Redesigning a minibinder for the plasminogen PAN domain

The target is the PAN domain of plasminogen from Notamacropus eugenii.

Target sequence: ESLENYIKTEGASLSNSQKKQFVASSTEECEALCEKETEFVCRSFEHYNKEQKCVIMSENSKTSSVERKRDVVLFEKRI

Starting minibinder sequence: SIKILQELSDIYFEIRDRVEKGTADREDFRRKARRIIDIVVAQKNPSKVYIRFLYNSLELAKAIGDKEAARVLRETIAELES

Predicted structure:
Amino acid sequence: ESLENYIKTEGASLSNSQKKQFVASSTEECEALCEKETEFVCRSFEHYNKEQKCVIMSENSKTSSVERKRDVVLFEKRI
Amino acid sequence: SIKILQELSDIYFEIRDRVEKGTADREDFRRKARRIIDIVVAQKNPSKVYIRFLYNSLELAKAIGDKEAARVLRETIAELES
């Protein structure tokens, strides 16, 4: 699945929305984890490149507050 | 499996946080690093994603000056990649 199906927002994070965290070296790895998730509907993920951290979430910017945050990129599914 | 990656990630983030904060206990660190080793070694033909946890843990062992833990991690990596 291509990242083209996501809306990318640099420097953004969803407040108090973390469901699972993983070590991931790239946004592509993080996207794959979101797509493989079966315990909840994964609607978004955040990648912290410096920390090699992936956070996947069931929320998006319509259901949770967005905050500005350095060194993170938020990806939200378009649908 | 994603469950295994989640467990490895949770353990790794915990020991990394303690090392970064200067609160790592050596016995606790070694126990958790051993758990990471055991999980990775148990994978049939562990991929680069799994072996990366050993490399990441090795950097933490070096950061706290635990030469014995670092040696065990290096030897494990060498065996898996041979």
């Amino acid at each position: 699945e291509s990242l083209e199906n996501y809306i990318k927002t640099e420097g953004a994070s969803l407040s108090n929305s973390q469901k699972k965290q993983f070590v991931a070296s790239s946004t592509e790895e993080c996207e794959a984890l979101c797509e493989k998730e079966t315990e909840f509907v994964c609607r978004s993920f955040e990648h912290y490149n410096k920390e090699q951290k992936c956070v996947i979430m069931s929320e998006n910017s319509k259901t949770s507050s967005v905050e500005r945050k350095r060194d993170v990129v938020l990806f939200e599914k378009r649908i | 499996s994603i469950k295994i990656l989640q467990e490895l990630s949770d353990i790794y983030f915990e020991i990394r946080d303690r090392v970064e904060k200067g609160t790592a206990d050596r016995e606790d660190f070694r126990r958790k690093a051993r758990r990471i080793i055991d999980i990775v070694v148990a994978q049939k033909n562990p991929s680069k994603v799994y072996i990366r946890f050993l490399y990441n843990s090795l950097e933490l062992a070096k950061a706290i000056g635990d030469k014995e833990a670092a040696r065990v991690l290096r030897e494990t990596i060498a065996e898996l990649e041979s």

All structures and changes in binding described here are computed predictions, not experimental observations.

Round 1 makes the edits I2F, L5H, F53H and K67Y, and the result is a far poorer predicted binder. On the binder's first helix, Phe2 keeps isoleucine's contacts with target Phe22 and Leu33 and extends to Lys20 and Glu37. His5 lies against target Phe22 as leucine did, adding Leu33 and a hydrogen bond to the Val23 backbone. On the third helix, His53 still meets target Val23, while Tyr67 on the fourth makes no lasting contact. Binder Arg52 loses its hydrogen bond to target Ser25, but the contacts hardly explain so large a drop. The starting design stays.

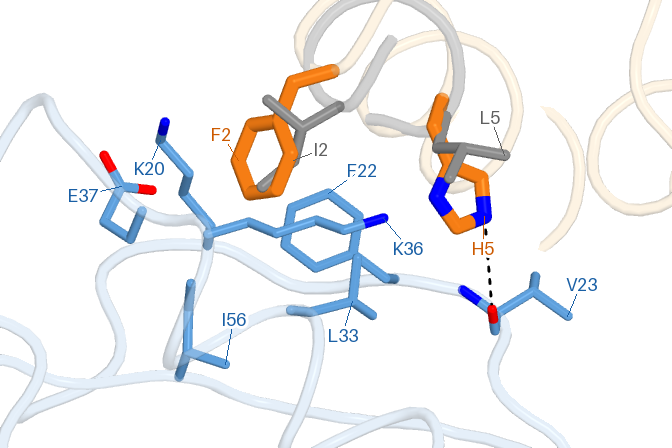
I2F and L5H near target Phe22, Val23 and Leu33, with old side chains in gray, new ones in orange and target residues in blue. Here and below, any dashes link polar atoms that lie close in one sampled model; only those that persist from model to model count as bonds in the text.

Round 2 tries E20K, R52L, N56L and E79R, giving a predicted gain. Binder Arg52 had a hydrogen bond to target Ser25 and a salt bridge to Glu29; leucine trades these for packing against Val23. Binder Leu56 also settles onto Val23, which asparagine only grazed. Covering this hydrophobic side chain with nonpolar neighbors probably helps, since binder Lys20 and Arg79 do not engage the target. Elsewhere, binder Gln6 gains a hydrogen bond to the backbone of target Gln21, and binder Arg16 loses one to that of Glu51. All four edits carry forward.

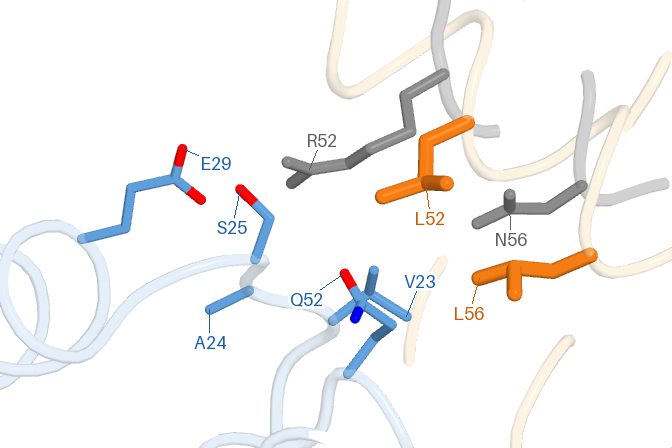
R52L and N56L beside target Val23, Ser25 and Glu29.

Round 3 introduces I2Q, D10Q and R16A, and predicted affinity is about the same. Binder Gln2 rests on target Phe22 and Leu33, which isoleucine was only brushing, and hydrogen-bonds to the Leu33 backbone. Gln10 gives up a faint contact with target Gln21. Ala16 loses the salt bridge to target Glu51, but binder Lys20 forms one instead, so gains and losses may cancel. The edits are not kept.

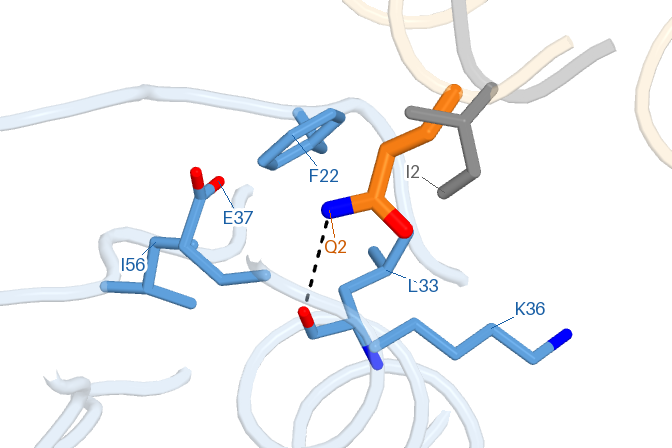
I2Q beside target Phe22, Leu33 and Lys36.

Round 4 combines F13R, V49L and F53I for a large predicted loss. Binder Phe13 had nestled among target Gln21, Phe22, Val23 and Lys53, while binder Phe53 and, marginally, Val49 touched Val23. The edited binder cannot be placed reliably, so its contacts are unknown. Replacing a well-packed aromatic ring with a flexible, charged side chain is a plausible cause.

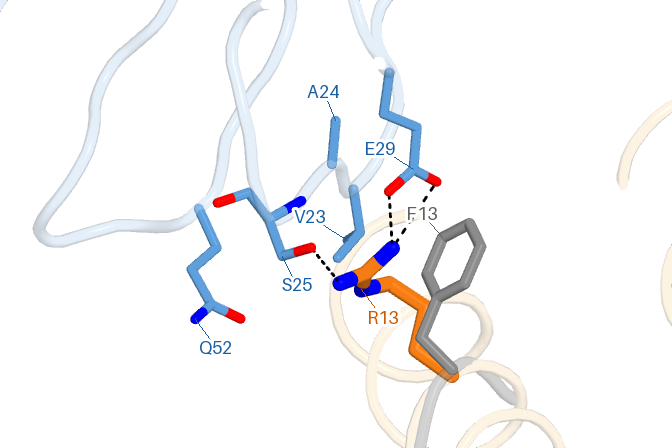
F13R with the old binder overlaid on the new pose, showing target Val23, Ser25 and Glu29.

Round 5 pairs F13R with L56F, and the design underperforms badly in silico. Its position on the target is again uncertain. The edit shared with round 4 points toward binder Phe13, although a bulkier ring in place of Leu56 could also disturb packing on target Val23.

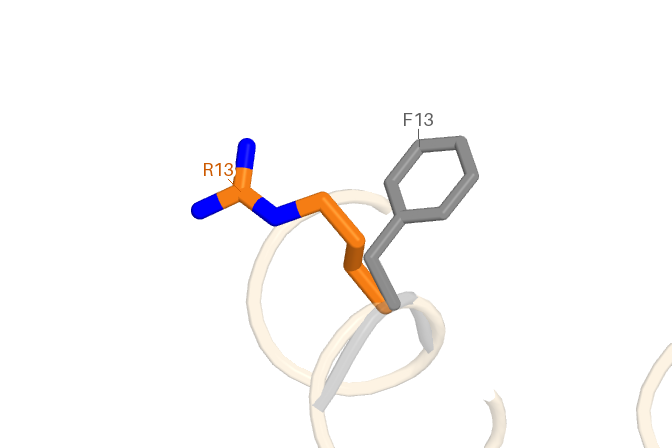
F13R, with the old binder superimposed on the new pose.

Round 6 makes I2V, S9V and F13Q, and predicted affinity is far lower. No dependable binding arrangement emerges. Besides removing the Phe13 ring, these edits replace binder Ser9, which lay against target Phe22 and hydrogen-bonded to the Val23 backbone. Valine is bulkier and has no hydroxyl, so it may add to the damage.

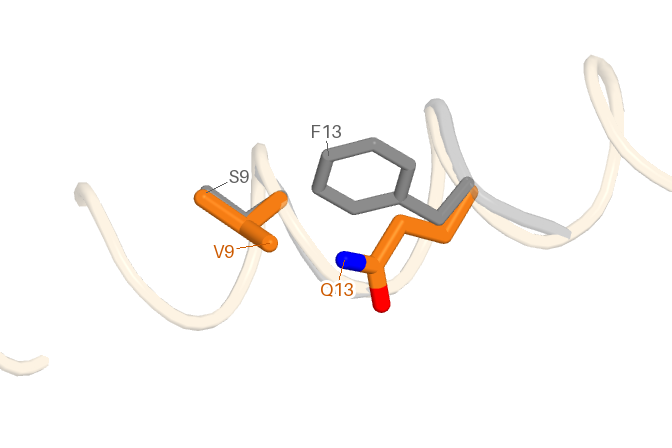
F13Q and S9V, with the old binder overlaid on the new pose.

Round 7 tests K20E, T23V, L52R and L56Y, with essentially no predicted change. Binder Arg52 exchanges leucine's packing on target Val23 for a hydrogen bond to its backbone and a salt bridge to Glu29. Tyr56 covers Val23 as leucine did, suggesting there is room for a ring here. Binder positions 20 and 23 make no lasting contact before or after. The round 2 design remains the best design so far.

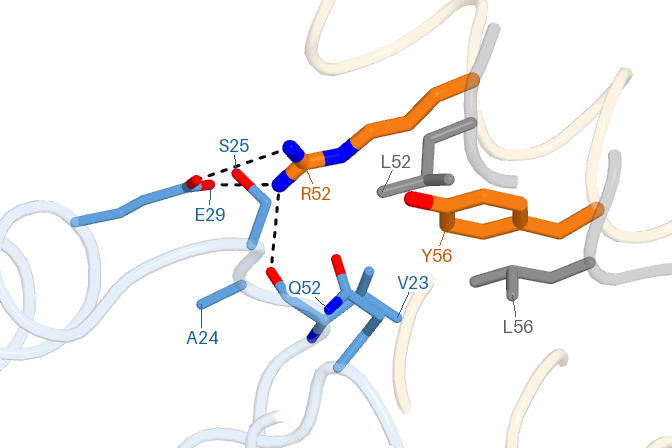
L52R and L56Y near target Val23, Glu29 and Gln52.

Round 8 brings I2Y, S9V, F13T and L52W, yielding a much poorer predicted binder. There is no trustworthy placement from which to read new contacts. As in round 6, the binder loses both the Ser9 hydroxyl and the Phe13 ring that faced target Phe22 and Val23. The effects of the large new rings at positions 2 and 52 cannot be separated from these losses.

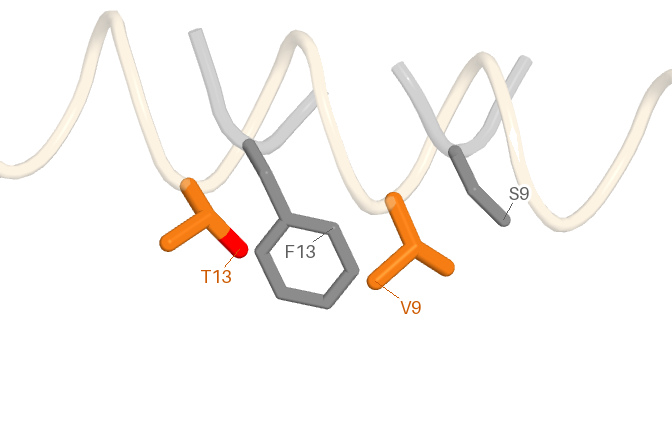
F13T and S9V, with the old binder superimposed on the new pose.

Round 9 applies L52R and F53H for a slight predicted gain. Binder Arg52 now preserves leucine's packing on target Val23 while also bonding to its backbone and pairing with Glu29. Arginine can do this because its charged tip sits on a long hydrocarbon stem. His53 retains phenylalanine's contact with Val23. Elsewhere, binder Lys3 gains a salt bridge to target Glu39, and binder Gln6 loses its bond to the Gln21 backbone. This becomes the best design so far.

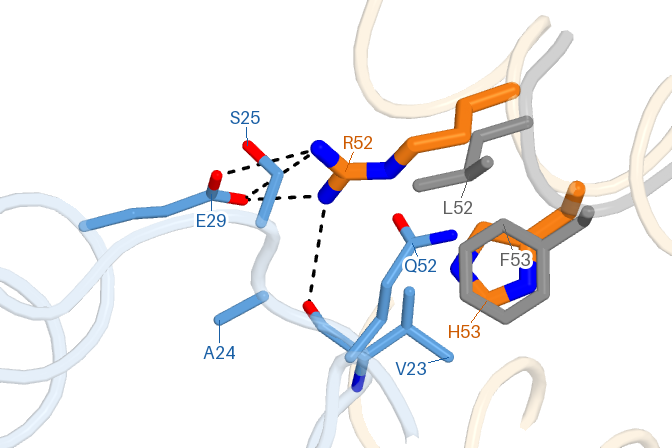
L52R and F53H beside target Val23, Ser25 and Glu29.

Round 10 makes I2F, L5H, Y12F and K21A, and predicted affinity is much lower. Binder Phe2 reaches beyond target Phe22 and Leu33 to Lys36 and Glu37. Where Leu5 only skimmed Phe22, His5 rests on it and Leu33 and bonds to the Val23 backbone. Phe12 keeps tyrosine's contact with Val23, and binder position 21 stays out of the interface. However, binder Arg16 loses its salt bridge to target Glu51, binder Lys3 its bridge to Glu39, and binder Arg52 its packing on Val23. These losses may outweigh the local gains, and the edits are dropped.

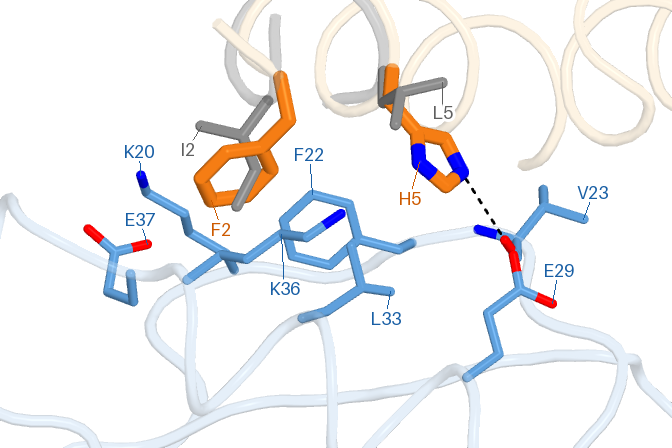
I2F and L5H near target Phe22, Val23, Glu29 and Leu33.

Round 11 makes I2F, L5H, N45R and R52L, and the result outperforms the best design so far in silico. Phe2 and His5 gain the same contacts as in round 10, while Arg45, in a loop, has no steady partner on the target. Binder Leu52 gives up arginine's polar bonds and lies against target Val23, Ser25 and Gln52, and binder Val49 closes onto Val23 too. Both earlier designs with Phe2 and His5 had Arg52, which lost a contact each time. One inference is that His5 and Arg52 interfere around Val23 whereas leucine is compatible, though the other edits differ as well. All four edits are kept.

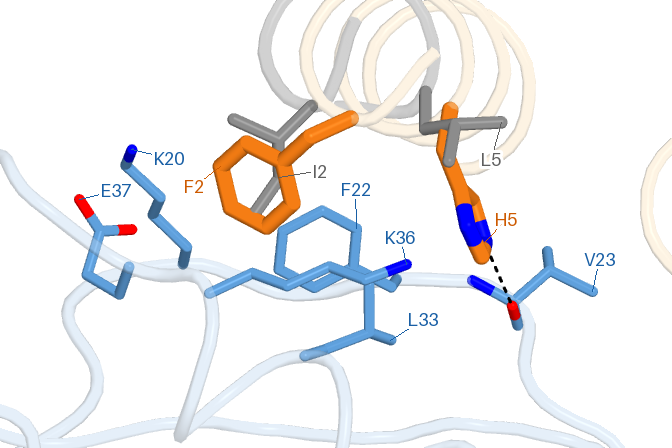
I2F and L5H beside target Phe22, Val23, Leu33 and Glu37.

Round 12 tries F13Y, L52N, H53L and L56Y, producing a large predicted loss. The binder no longer has a well-defined position. Every replaced residue had touched target Val23. Tyrosine adds only a hydroxyl to Phe13, which might be unwelcome in a snug site, but polar Asn52 in place of leucine could equally be responsible.

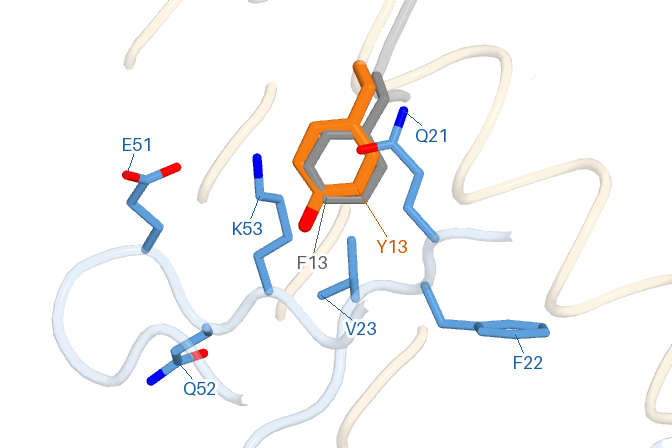
F13Y among target Gln21, Phe22, Val23 and Lys53.

Round 13 introduces F2I, R16N and H53I, giving a slightly better predicted binder. Binder Ile2 touches only target Phe22, giving up Leu33, Lys36 and Glu37, and Asn16 drops the salt bridge to target Glu51. Ile53 takes over histidine's contact with target Val23, and binder Leu52 leaves Ser25. A shrinking interface does not itself explain the gain, though nonpolar isoleucine may suit Val23 in this setting. The three edits carry forward.

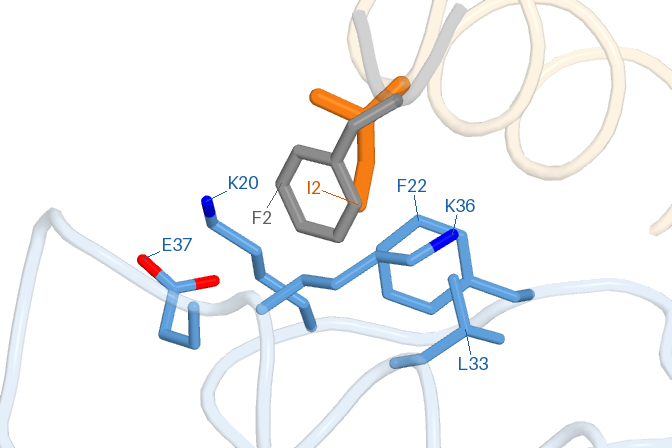
F2I near target Phe22, Leu33, Lys36 and Glu37.

Round 14 combines Q6D, D10S, F13Q and L56F, and the design strongly underperforms in silico. No reliable complex is predicted. Binder Gln6 had rested on target Lys20 and Phe22, Asp10 had grazed target Gln21, and Leu56 had met target Val23 and Gln52. Any of these may matter, but losing Phe13 is common to every design that could not be placed.

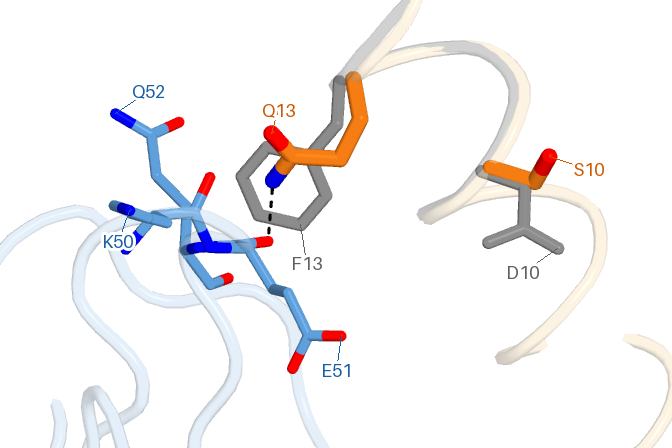
F13Q and D10S with the old binder overlaid on the new pose, showing target Lys50, Glu51 and Gln52.

Round 15 tests E14S and R26H, leaving predicted affinity about level. These binder positions, on the first and second helices, make no lasting contact with the target in either form, which fits the neutral result. Neither edit is kept.

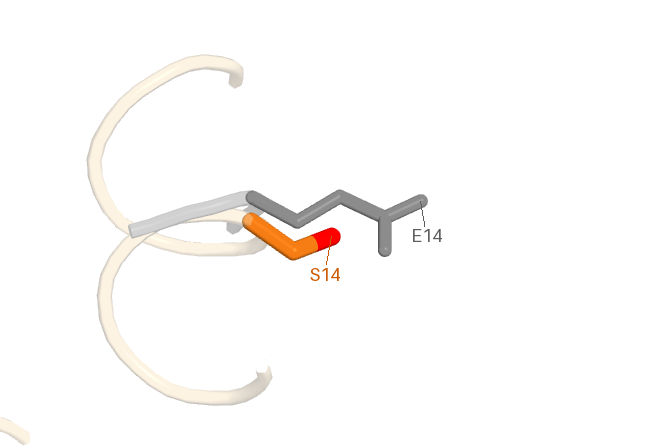
E14S on the binder's first helix.

The overall best is the round 13 design, a far better predicted binder than the start, with a confidently modelled interface. It carries L5H, R16N, E20K, N45R, R52L, F53I, N56L and E79R.

Final sequence: SIKIHQELSDIYFEINDRVKKGTADREDFRRKARRIIDIVVAQKRPSKVYILILYLSLELAKAIGDKEAARVLRETIARLES

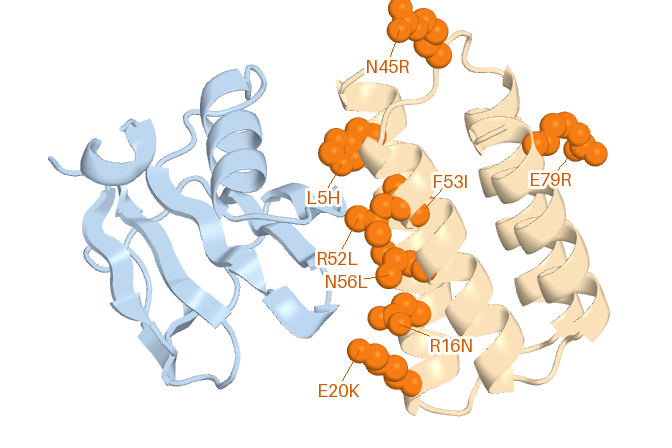
The whole final complex, with the target in pale blue, the binder in pale orange and side chains that differ from the start as orange spheres.

The predictions favor a binder that covers target Phe22 and Val23 and hydrogen-bonds to the Val23 backbone. On the binder's first helix, this means phenylalanine at 13, a small hydroxyl-bearing serine at 9, and histidine at 5 when leucine occupies 52, supported by Ile2, Gln6 and Tyr12. On the third helix, the favored arrangement is an aliphatic cluster of Val49, Leu52, Ile53 and Leu56 around target Val23. Salt bridges to target Glu29 and Glu51 appear dispensable, as does a large ring at binder position 2.

The predictions argue against combining Phe2 and His5 with Arg52, and most consistently against replacing Phe13. Although it is never edited alone, every design with arginine, glutamine, threonine or even tyrosine there is a far poorer predicted binder.